# Mutating a nanobody against a bacterial RidA family protein

The target was a bacterial RidA family protein: MKLALLVSAVLAVASSDVKQAVVTKDAPLPSGPYSQAIKAGGFVFVAGQIARDPATGKVQGDVKAQTERTLKNLSAVLAAAGSGLDRAVKTTVSLRNINDFQAMNEVYAKFFTSVPPARTTIQAAPPNEAALVEIDVIALQ

The starting nanobody, numbered sequentially along its chain, was: QLQLVESGGGLVQAGGSMRLSCAASRNFHFLWMGWHRQAPGKQRELVAKIQYTYTDYADSVKGRFTISRDNTKNTVYLQMNSLKVEDTAVYYCAALDWIKDEEYWGQGTQVTVSS

Predicted complex (target, then binder):
């Protein structure tokens, strides 16, 4: 019993002091001085994603298509971190038009089929003129 | 409003080297830049791209071609080493304005690799 507690405490201390960047070509690469995700403290912090095609960088489609592409981009980053959307604990959803709330939720719900993460939803313009939705996520490692 | 001008193409012997340049008419902070090529009778294909500090290459050119940029000159380069006859194509500079979601293309420069 005492030896198992020591191993757990050592692992917790080691993870709290280190941050690791995550990089994958399966999601849009960063457009500036930020990481696609950071692993630290037992969590994965994923940068906000919009519906960019990972190959072309173009943003296309209505809010439902964009929500799907955005969540696939988040899933690809999480997979590269050794995690997944099923381990998400928090999301932030920014909608260009809050009237898209229900359409976004219809697609969003398909990606979170068990205990869904806590969520903030706001109306705000994403940093691309074609983007209708932006989502970030925090997940367990 | 953005213009891209390629230069540096021409005739080169197989095994040789060549550097292409693409000058942008204004700063390109919000531009993802790349090189494409189109060989006779073939579809245009991506050769290399640079976004921020990240580069990527077509498998056919990995280890031989290098994309780079000089932000002070608003210029992107394609260094082509160990050239092969199959590298013969028109090479196009391309840019994506990732804020406006708009694409821009240069007029192309011919590269001919002789055996």
């Amino acid at each position: 019993m005492k030896l198992a507690l020591l191993v757990s405490a050592v692992l917790a201390v080691a993870s709290s002091d280190v941050k690791q960047a995550v990089v994958t070509k399966d999601a849009p690469l960063p457009s500036g001085p930020y990481s696609q995700a950071i692993k630290a403290g037992g969590f994965v912090f994923v940068a906000g994603q919009i519906a960019r095609d990972p190959a072309t960088g173009k943003v296309q489609g209505d809010v439902k298509a964009q929500t799907e592409r955005t969540l696939k981009n988040l899933s690809a980053v999480l997979a590269a971190a050794g995690s997944g959307l099923d381990r998400a604990v928090k999301t932030t959803v920014s909608l260009r038009n809050i009237n898209d709330f229900q359409a976004m939720n219809e697609v969003y719900a398909k990606f979170f089929t068990s205990v869904p993460p806590a969520r903030t939803t706001i109306q705000a313009a994403p940093p691309n003129e074609a983007a209708l939705v932006e989502i970030d996520v925090i997940a367990l490692q | 409003q953005l213009q891209l001008v390629e230069s540096g193409g021409g005739l080169v012997q197989a095994g040789g080297s060549m550097r292409l340049s693409c000058a942008a008419s204004r700063n390109f902070h919000f531009l993802w830049m790349g090189w494409h090529r189109q060989a006779p009778g073939k579809q245009r294909e991506l050769v290399a791209k640079i976004q921020y500090t990240y580069t990527d290459y077509a498998d056919s050119v990995k280890g031989r071609f290098t994309i780079s940029r000089d932000n002070t000159k608003n210029t992107v380069y394609l260094q082509m080493n160990s050239l092969k006859v199959e590298d013969t194509a028109v090479y196009y500079c391309a840019a994506l304005d990732w804020i406006k979601d708009e694409e821009y293309w240069g007029q192309g420069t011919q590269v001919t690799v002789s055996s």

All structures and binding changes described here were computed, not measured in the lab.

## Step 1: Leu31 to Phe, Trp32 to Tyr, Asp101 to Asn

With Leu31 to Phe and Trp32 to Tyr in CDR1, plus Asp101 to Asn in CDR3, the predicted interaction was greatly strengthened. The starting nanobody could not be placed reliably on the target. Now Asn101 lay against target Val59, Asn128 and Ala130, hydrogen bonding to Asn128 and the Val59 backbone.

Tyr32 only grazed target Ala55 and Thr56, and Phe31 made no consistent contact. Asn101 seemed the likeliest contributor, though it was not tested alone. This variant became the incumbent, the design to build on and beat.

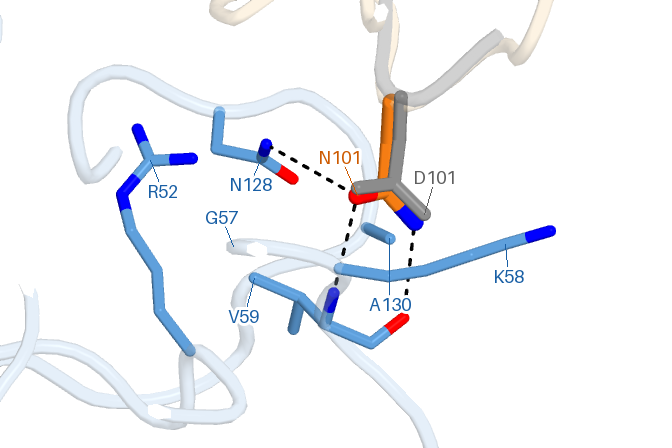
Asp101 to Asn, with the old side chain gray, the new one orange, and target residues including Val59, Asn128 and Ala130 blue. Here and below, any dashes link polar atoms that lie close in one sampled model; the text goes by what most predictions agree on, which may be fewer bonds.

## Step 2: Glu103 to Asp

Binding was modelled for Glu103 to Asp in CDR3, and the mutation helped. Glutamate had merely rested against target Lys58, whereas aspartate formed a salt bridge with it, perhaps because the shorter side chain positioned the charge better.

Tyr32 also gained contact with target Ser31 and Arg52, hydrogen bonding to the latter. Gln51 lost its bond to the target Pro30 backbone, and Trp98 left target Gly57. Asp103 was carried forward.

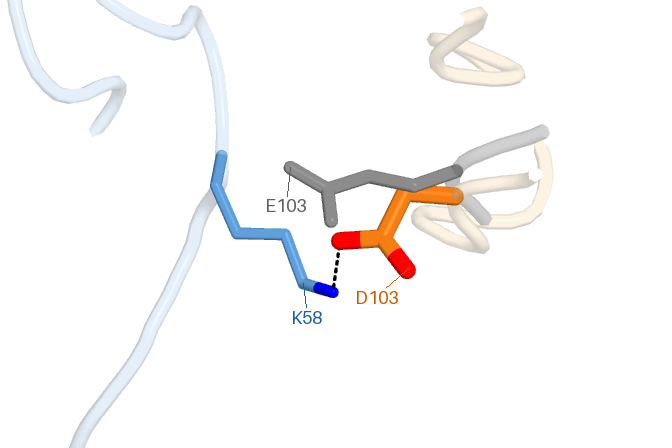
Glu103 to Asp beside target Lys58.

## Step 3: Tyr52 to Ile, Leu96 to Ile

Against the incumbent, the variant with Tyr52 to Ile in CDR2 and Leu96 to Ile in CDR3 lost heavily on predicted affinity. Tyr52 had covered target Ser31, Gly32 and Pro33, and Leu96 had met target Gly57 and Lys58. Afterwards, no reliable binding arrangement emerged. Flat rings often sit well on glycine and proline, so branched isoleucine may have fitted poorly there, but either mutation could have been responsible.

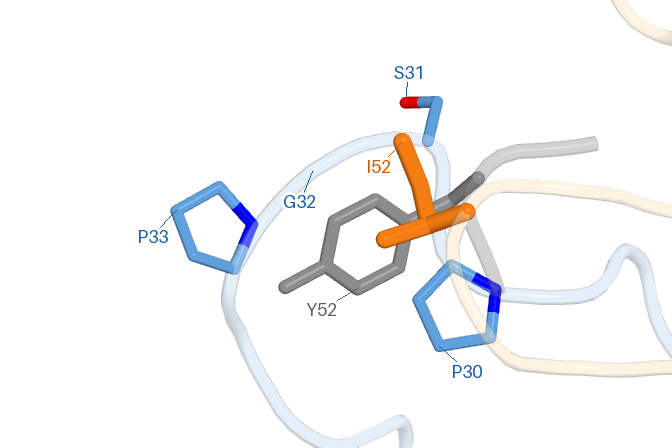
Tyr52 to Ile beside target Pro30 through Pro33.

## Step 4: Asp56 to Thr, Ile99 to Leu, Asp103 to Met

With Asp56 to Thr in CDR2, plus Ile99 to Leu and Asp103 to Met in CDR3, the modelled interaction was severely weakened. The nanobody no longer had a well-defined position. Asp56 and Asp103 had formed salt bridges with target Lys25 and Lys58, which neutral residues cannot do. That probably mattered more than replacing Ile99, whose hydrogen bond to target Glu129 used only backbone atoms.

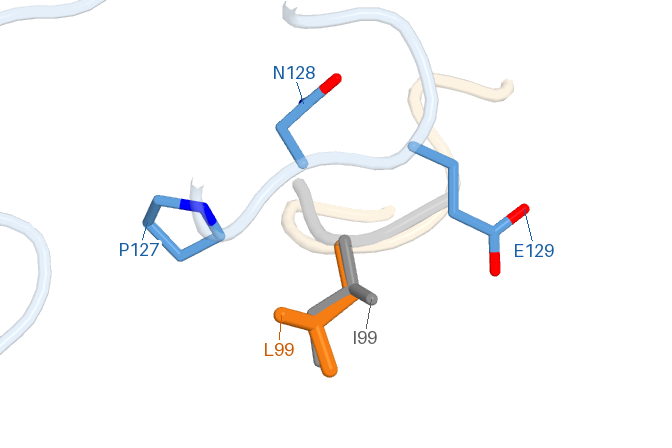
Ile99 to Leu near target Pro127, Asn128 and Glu129.

## Step 5: Lys49 to Gly, Tyr52 to Phe

The CDR2 mutations Lys49 to Gly and Tyr52 to Phe hurt predicted binding badly. Glycine could not replace the hydrogen bonds from Lys49 to the backbone of target Pro54 and Ala55. Phe52 still covered target Gly32 and Pro33 but left Ser31, which the nanobody's Gln51 picked up. Tyr32 also lost target Ser31 and Arg52. Removing the lysine was a plausible cause, although the missing tyrosine hydroxyl could have contributed.

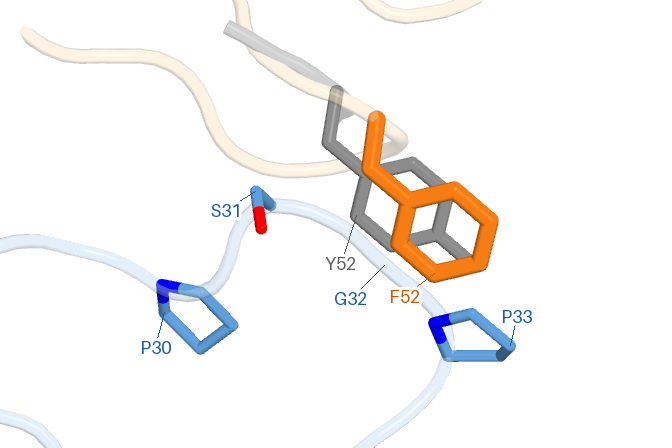
Tyr52 to Phe beside target Ser31, Gly32 and Pro33.

## Step 6: Leu96 to Phe

The Leu96 to Phe variant roughly tied with the incumbent on predicted affinity. The ring lay against target Gly57 and Lys58, as leucine had, suggesting room for a larger hydrophobic group. Tyr32 lost its contacts with target Arg52 and Gly57 at no evident net cost. Leucine stayed.

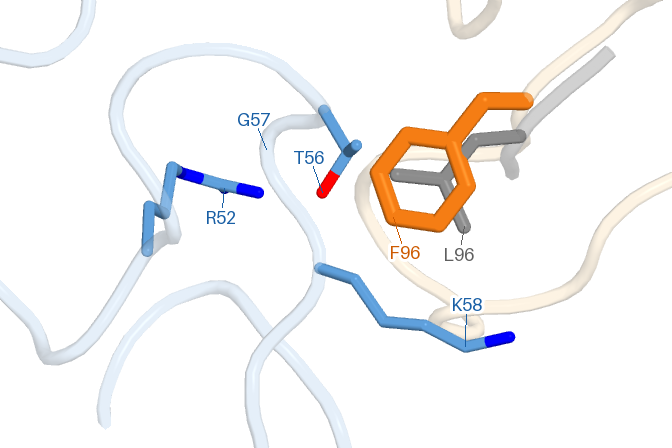
Leu96 to Phe near target Gly57 and Lys58.

## Step 7: Gln51 to Ala, Trp98 to Gly

With Gln51 to Ala in CDR2 and Trp98 to Gly in CDR3, the computed interaction was strengthened. Gln51 had touched target Leu29 and bonded to its backbone, while alanine only brushed that loop. Gly98 gave up tryptophan's packing against target Ser31 and Arg52, but its backbone still hydrogen bonded to target Arg52 and Asn128.

The gains came elsewhere: Tyr32 bonded to the target Leu29 backbone, Phe30 reached target Gly32, and Ile99 met target Pro127. Removing bulk may have let these neighbours settle closer. Both mutations joined the incumbent.

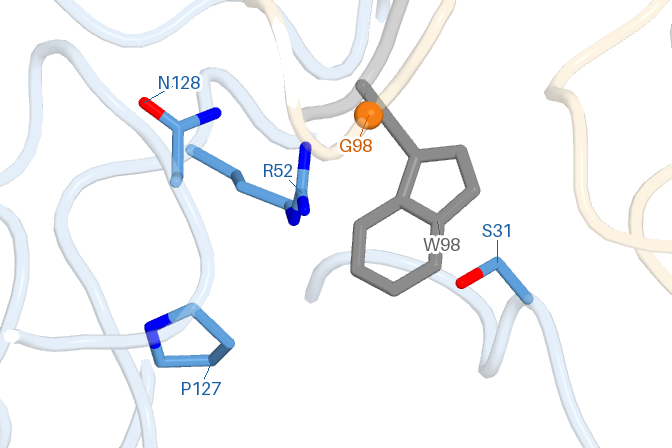
Trp98 to Gly among target Ser31, Arg52, Pro127 and Asn128.

## Step 8: Asn101 to Ile

Binding was modelled for Asn101 to Ile, which hurt it greatly. Asparagine had nestled among target Lys58, Val59, Asn128 and Ala130. Isoleucine touched only target Glu129 and Ala130, and its nonpolar side chain could not supply the hydrogen bonds to Val59 and Asn128. Lys49, Leu96 and Ile99 lost contacts too, suggesting that the amide helped seat the wider interface.

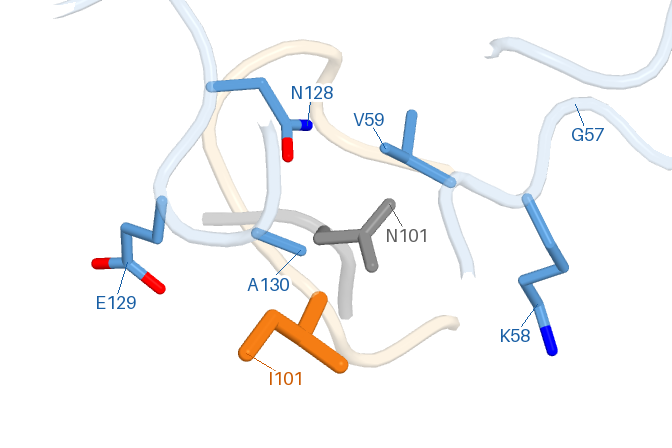
Asn101 to Ile near target Val59, Asn128, Glu129 and Ala130.

## Step 9: Ala51 to Pro

Against the incumbent, Ala51 to Pro lost on predicted affinity. Proline made firmer contact with target Leu29, but Tyr32 lost its bond to that residue's backbone, and Ile99 left target Pro127. The rigid ring may have distorted CDR2 enough to outweigh the added packing.

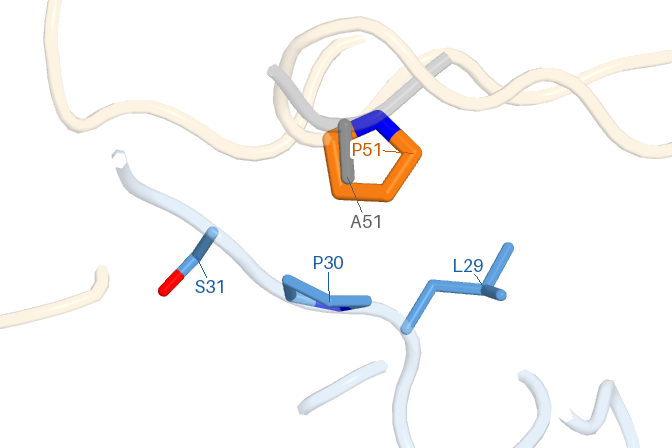
Ala51 to Pro beside target Leu29, Pro30 and Ser31.

## Step 10: Lys100 to Tyr

With Lys100 to Tyr in CDR3, the predicted interaction was weakened. A salt bridge with target Glu129 gave way to simple packing against it, while Tyr32 gained target Gly57 and Ile99 lost target Pro127. An aromatic surface was apparently a poor substitute for a complementary charge.

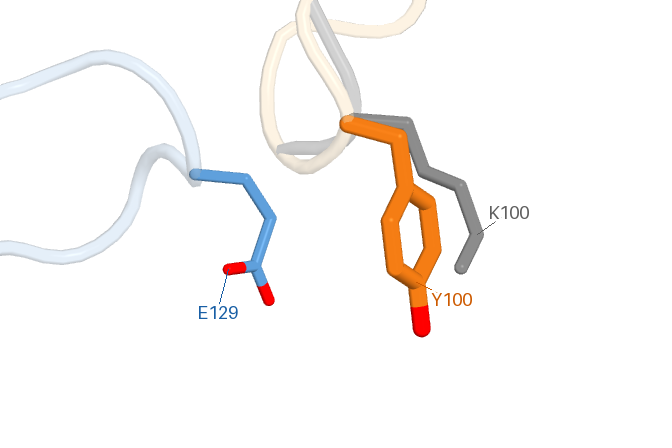
Lys100 to Tyr beside target Glu129.

## Step 11: Tyr32 to Trp, Ala51 to Ser, Gly98 to Trp

Together, Tyr32 to Trp, Ala51 to Ser and Gly98 to Trp hurt computed binding. Trp32 touched target Pro28, Thr56 and Gly57 but lacked tyrosine's hydrogen bonds to target Leu29 and Arg52. Ser51 bonded to the target Pro30 backbone, and Trp98 regained target Ser31. However, the contacts that Phe30 and Ile99 had gained in step 7 disappeared, consistent with renewed crowding, though no single mutation could be blamed.

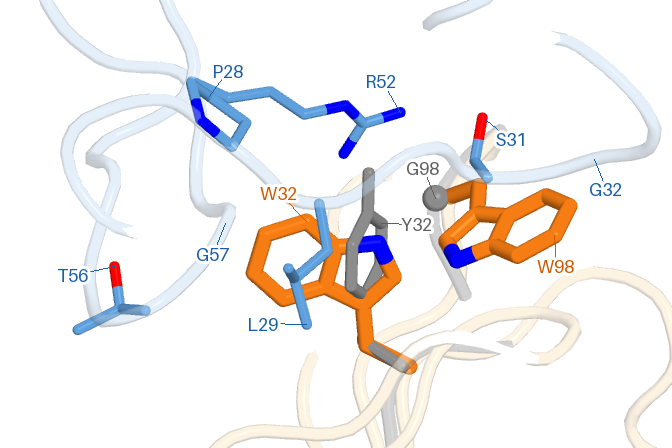
Tyr32 to Trp and Gly98 to Trp near target Pro28, Leu29, Ser31 and Arg52.

## Step 12: Asn101 to Thr

The Asn101 to Thr variant fell behind the incumbent on expected affinity. Threonine hydrogen bonded to target Glu129 instead of Val59 and Asn128, and Lys49, Leu96 and Ile99 again lost contacts. Its polarity may explain why it cost less than isoleucine, but it seemed too short to bridge the target loops as asparagine had.

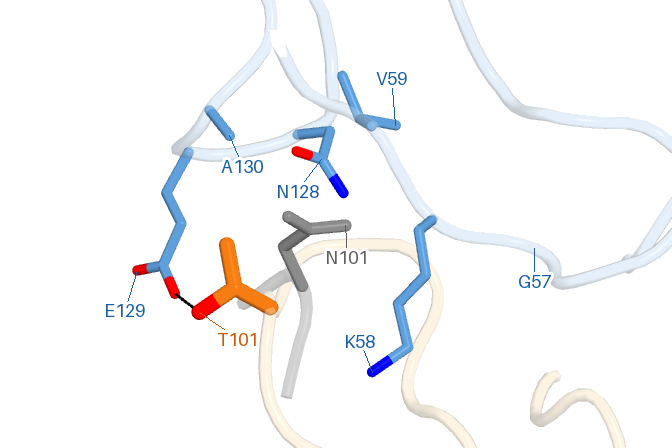
Asn101 to Thr near target Val59, Asn128 and Glu129.

## Step 13: Ile99 to Ser

In the Ile99 to Ser variant, the predicted interaction was essentially preserved. Serine lost the packing against target Pro127 but kept the backbone hydrogen bond with target Glu129, suggesting that the main chain mattered more here. Tyr32, Lys49 and Asn101 shed hydrogen bonds, perhaps offset by a new one from the Lys100 backbone to target Asn128. The incumbent kept isoleucine.

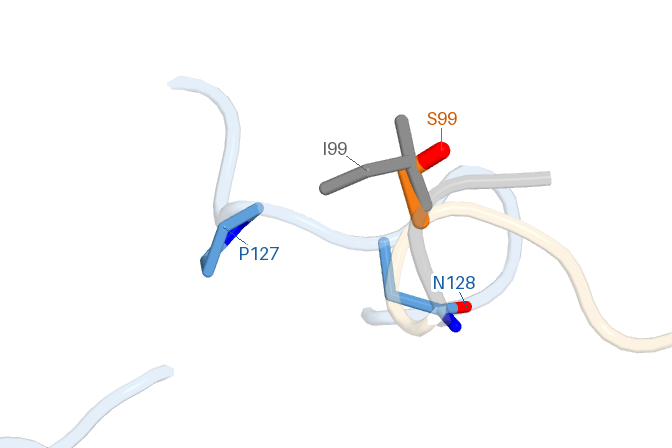
Ile99 to Ser beside target Pro127 and Asn128.

## Step 14: Gly98 to Asn

Binding was modelled for Gly98 to Asn, which neither helped nor hurt appreciably. Its backbone still bonded to target Arg52 and Asn128, and asparagine added a hydrogen bond to target Ser31. Meanwhile, Tyr32 lost its bond to target Arg52 and Ile99 left target Pro127, possibly cancelling the gain. Glycine was retained.

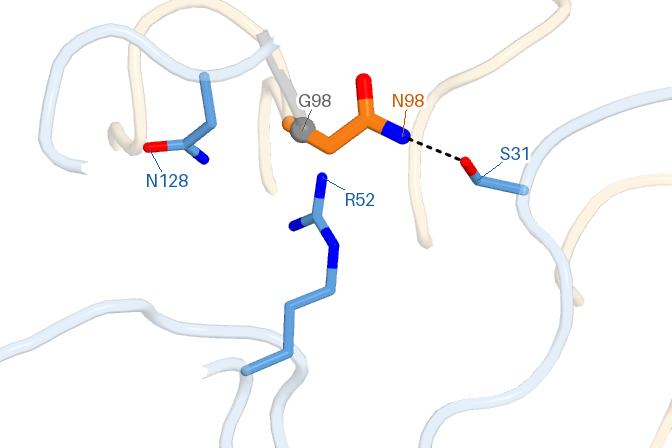
Gly98 to Asn among target Ser31, Arg52 and Asn128.

## Step 15: His29 to Asn, Asn101 to Asp, Glu102 to Asp

The variant with His29 to Asn in CDR1, plus Asn101 to Asp and Glu102 to Asp in CDR3, lost to the incumbent on predicted affinity. Nanobody position 29 stayed out of regular contact, and Asp102 only skimmed target Lys58. Asp101 kept the hydrogen bonds to target Val59 and Asn128, but Tyr32, Lys49 and Leu96 lost contacts. Extra negative charge near target Glu129 was one possible cause.

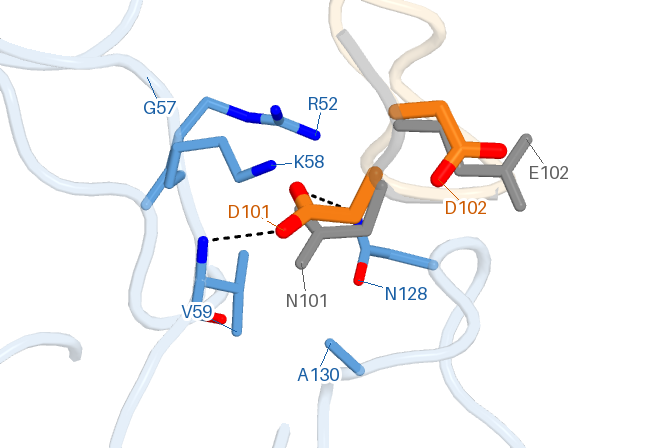
Asn101 to Asp and Glu102 to Asp near target Lys58, Val59 and Asn128.

## Step 16: Leu96 to His, Asn101 to Asp

With Leu96 to His and Asn101 to Asp, the modelled interaction was weakened. The contacts did little to explain this. His96 kept leucine's partners and added a bond to the target Gly57 backbone, Asp101 matched asparagine's contacts, and only the Ile99 contact with target Pro127 vanished. The charge on Asp101 was again a suspect, but was not isolated.

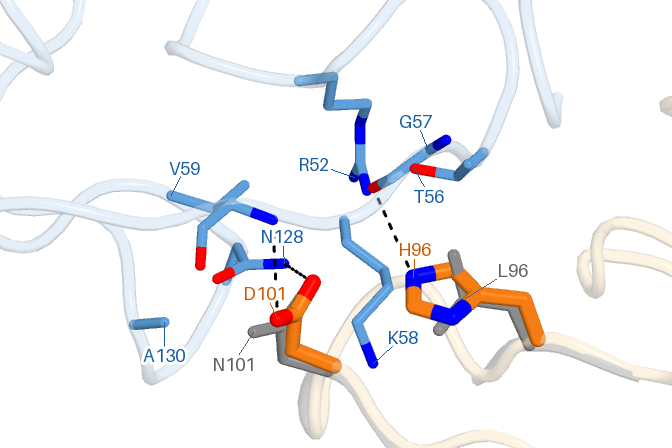
Asn101 to Asp and Leu96 to His near target Gly57, Lys58, Val59 and Asn128.

## Step 17: Tyr32 to Gln, Tyr52 to Leu, Asp103 to Gln

Combining Tyr32 to Gln, Tyr52 to Leu and Asp103 to Gln hurt predicted binding severely. Gln32 retained only a hydrogen bond to target Arg52, Leu52 touched only target Gly32, and Gln103 could not form the salt bridge with target Lys58. Gly98 also lost its bond to target Arg52. The losses of aromatic surface and charge probably added up.

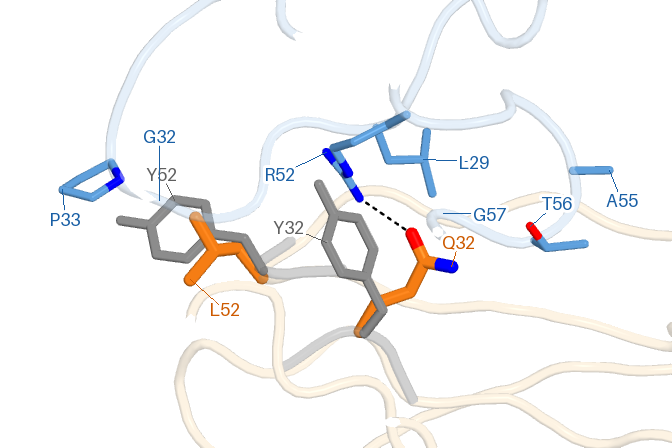
Tyr32 to Gln and Tyr52 to Leu near target Leu29, Gly32, Pro33 and Arg52.

## The final design and what the target favored

The best design came from step 7 and carried Phe31, Tyr32, Ala51, Gly98, Asn101 and Asp103. It was predicted to bind far better than the starting nanobody, with moderate confidence in its interface.

Its sequence was: QLQLVESGGGLVQAGGSMRLSCAASRNFHFFYMGWHRQAPGKQRELVAKIAYTYTDYADSVKGRFTISRDNTKNTVYLQMNSLKVEDTAVYYCAALDGIKNEDYWGQGTQVTVSS

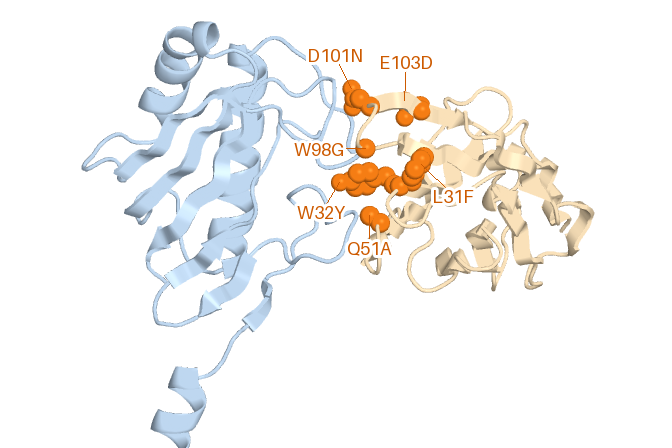
The final complex, with the target pale blue, the nanobody pale orange, and side chains that differ from the start as orange spheres.

The predictions favored a nanobody that gripped the target's loops with well-placed polar groups. The clearest evidence, from single mutations, was in CDR3: a neutral amide at position 101 bridging target Val59 and Asn128, a positive charge at 100 for target Glu129, and a short acid at 103 for target Lys58.

Combined mutations suggested, less directly, keeping Tyr52 over target Ser31 through Pro33, Tyr32 between target Leu29 and Arg52, Lys49 at the backbone of target Pro54 and Ala55, and Asp56 near target Lys25. Small residues at nanobody positions 51 and 98 were favored as a pair, although 98 also accepted asparagine. Position 96 tolerated phenylalanine, and 99 tolerated serine.

The predictions argued against proline at 51, tyrosine at 100, and isoleucine, threonine or probably aspartate at 101. They also discouraged combinations that removed the acids facing the target's lysines or traded the ring at nanobody position 52 for an aliphatic side chain.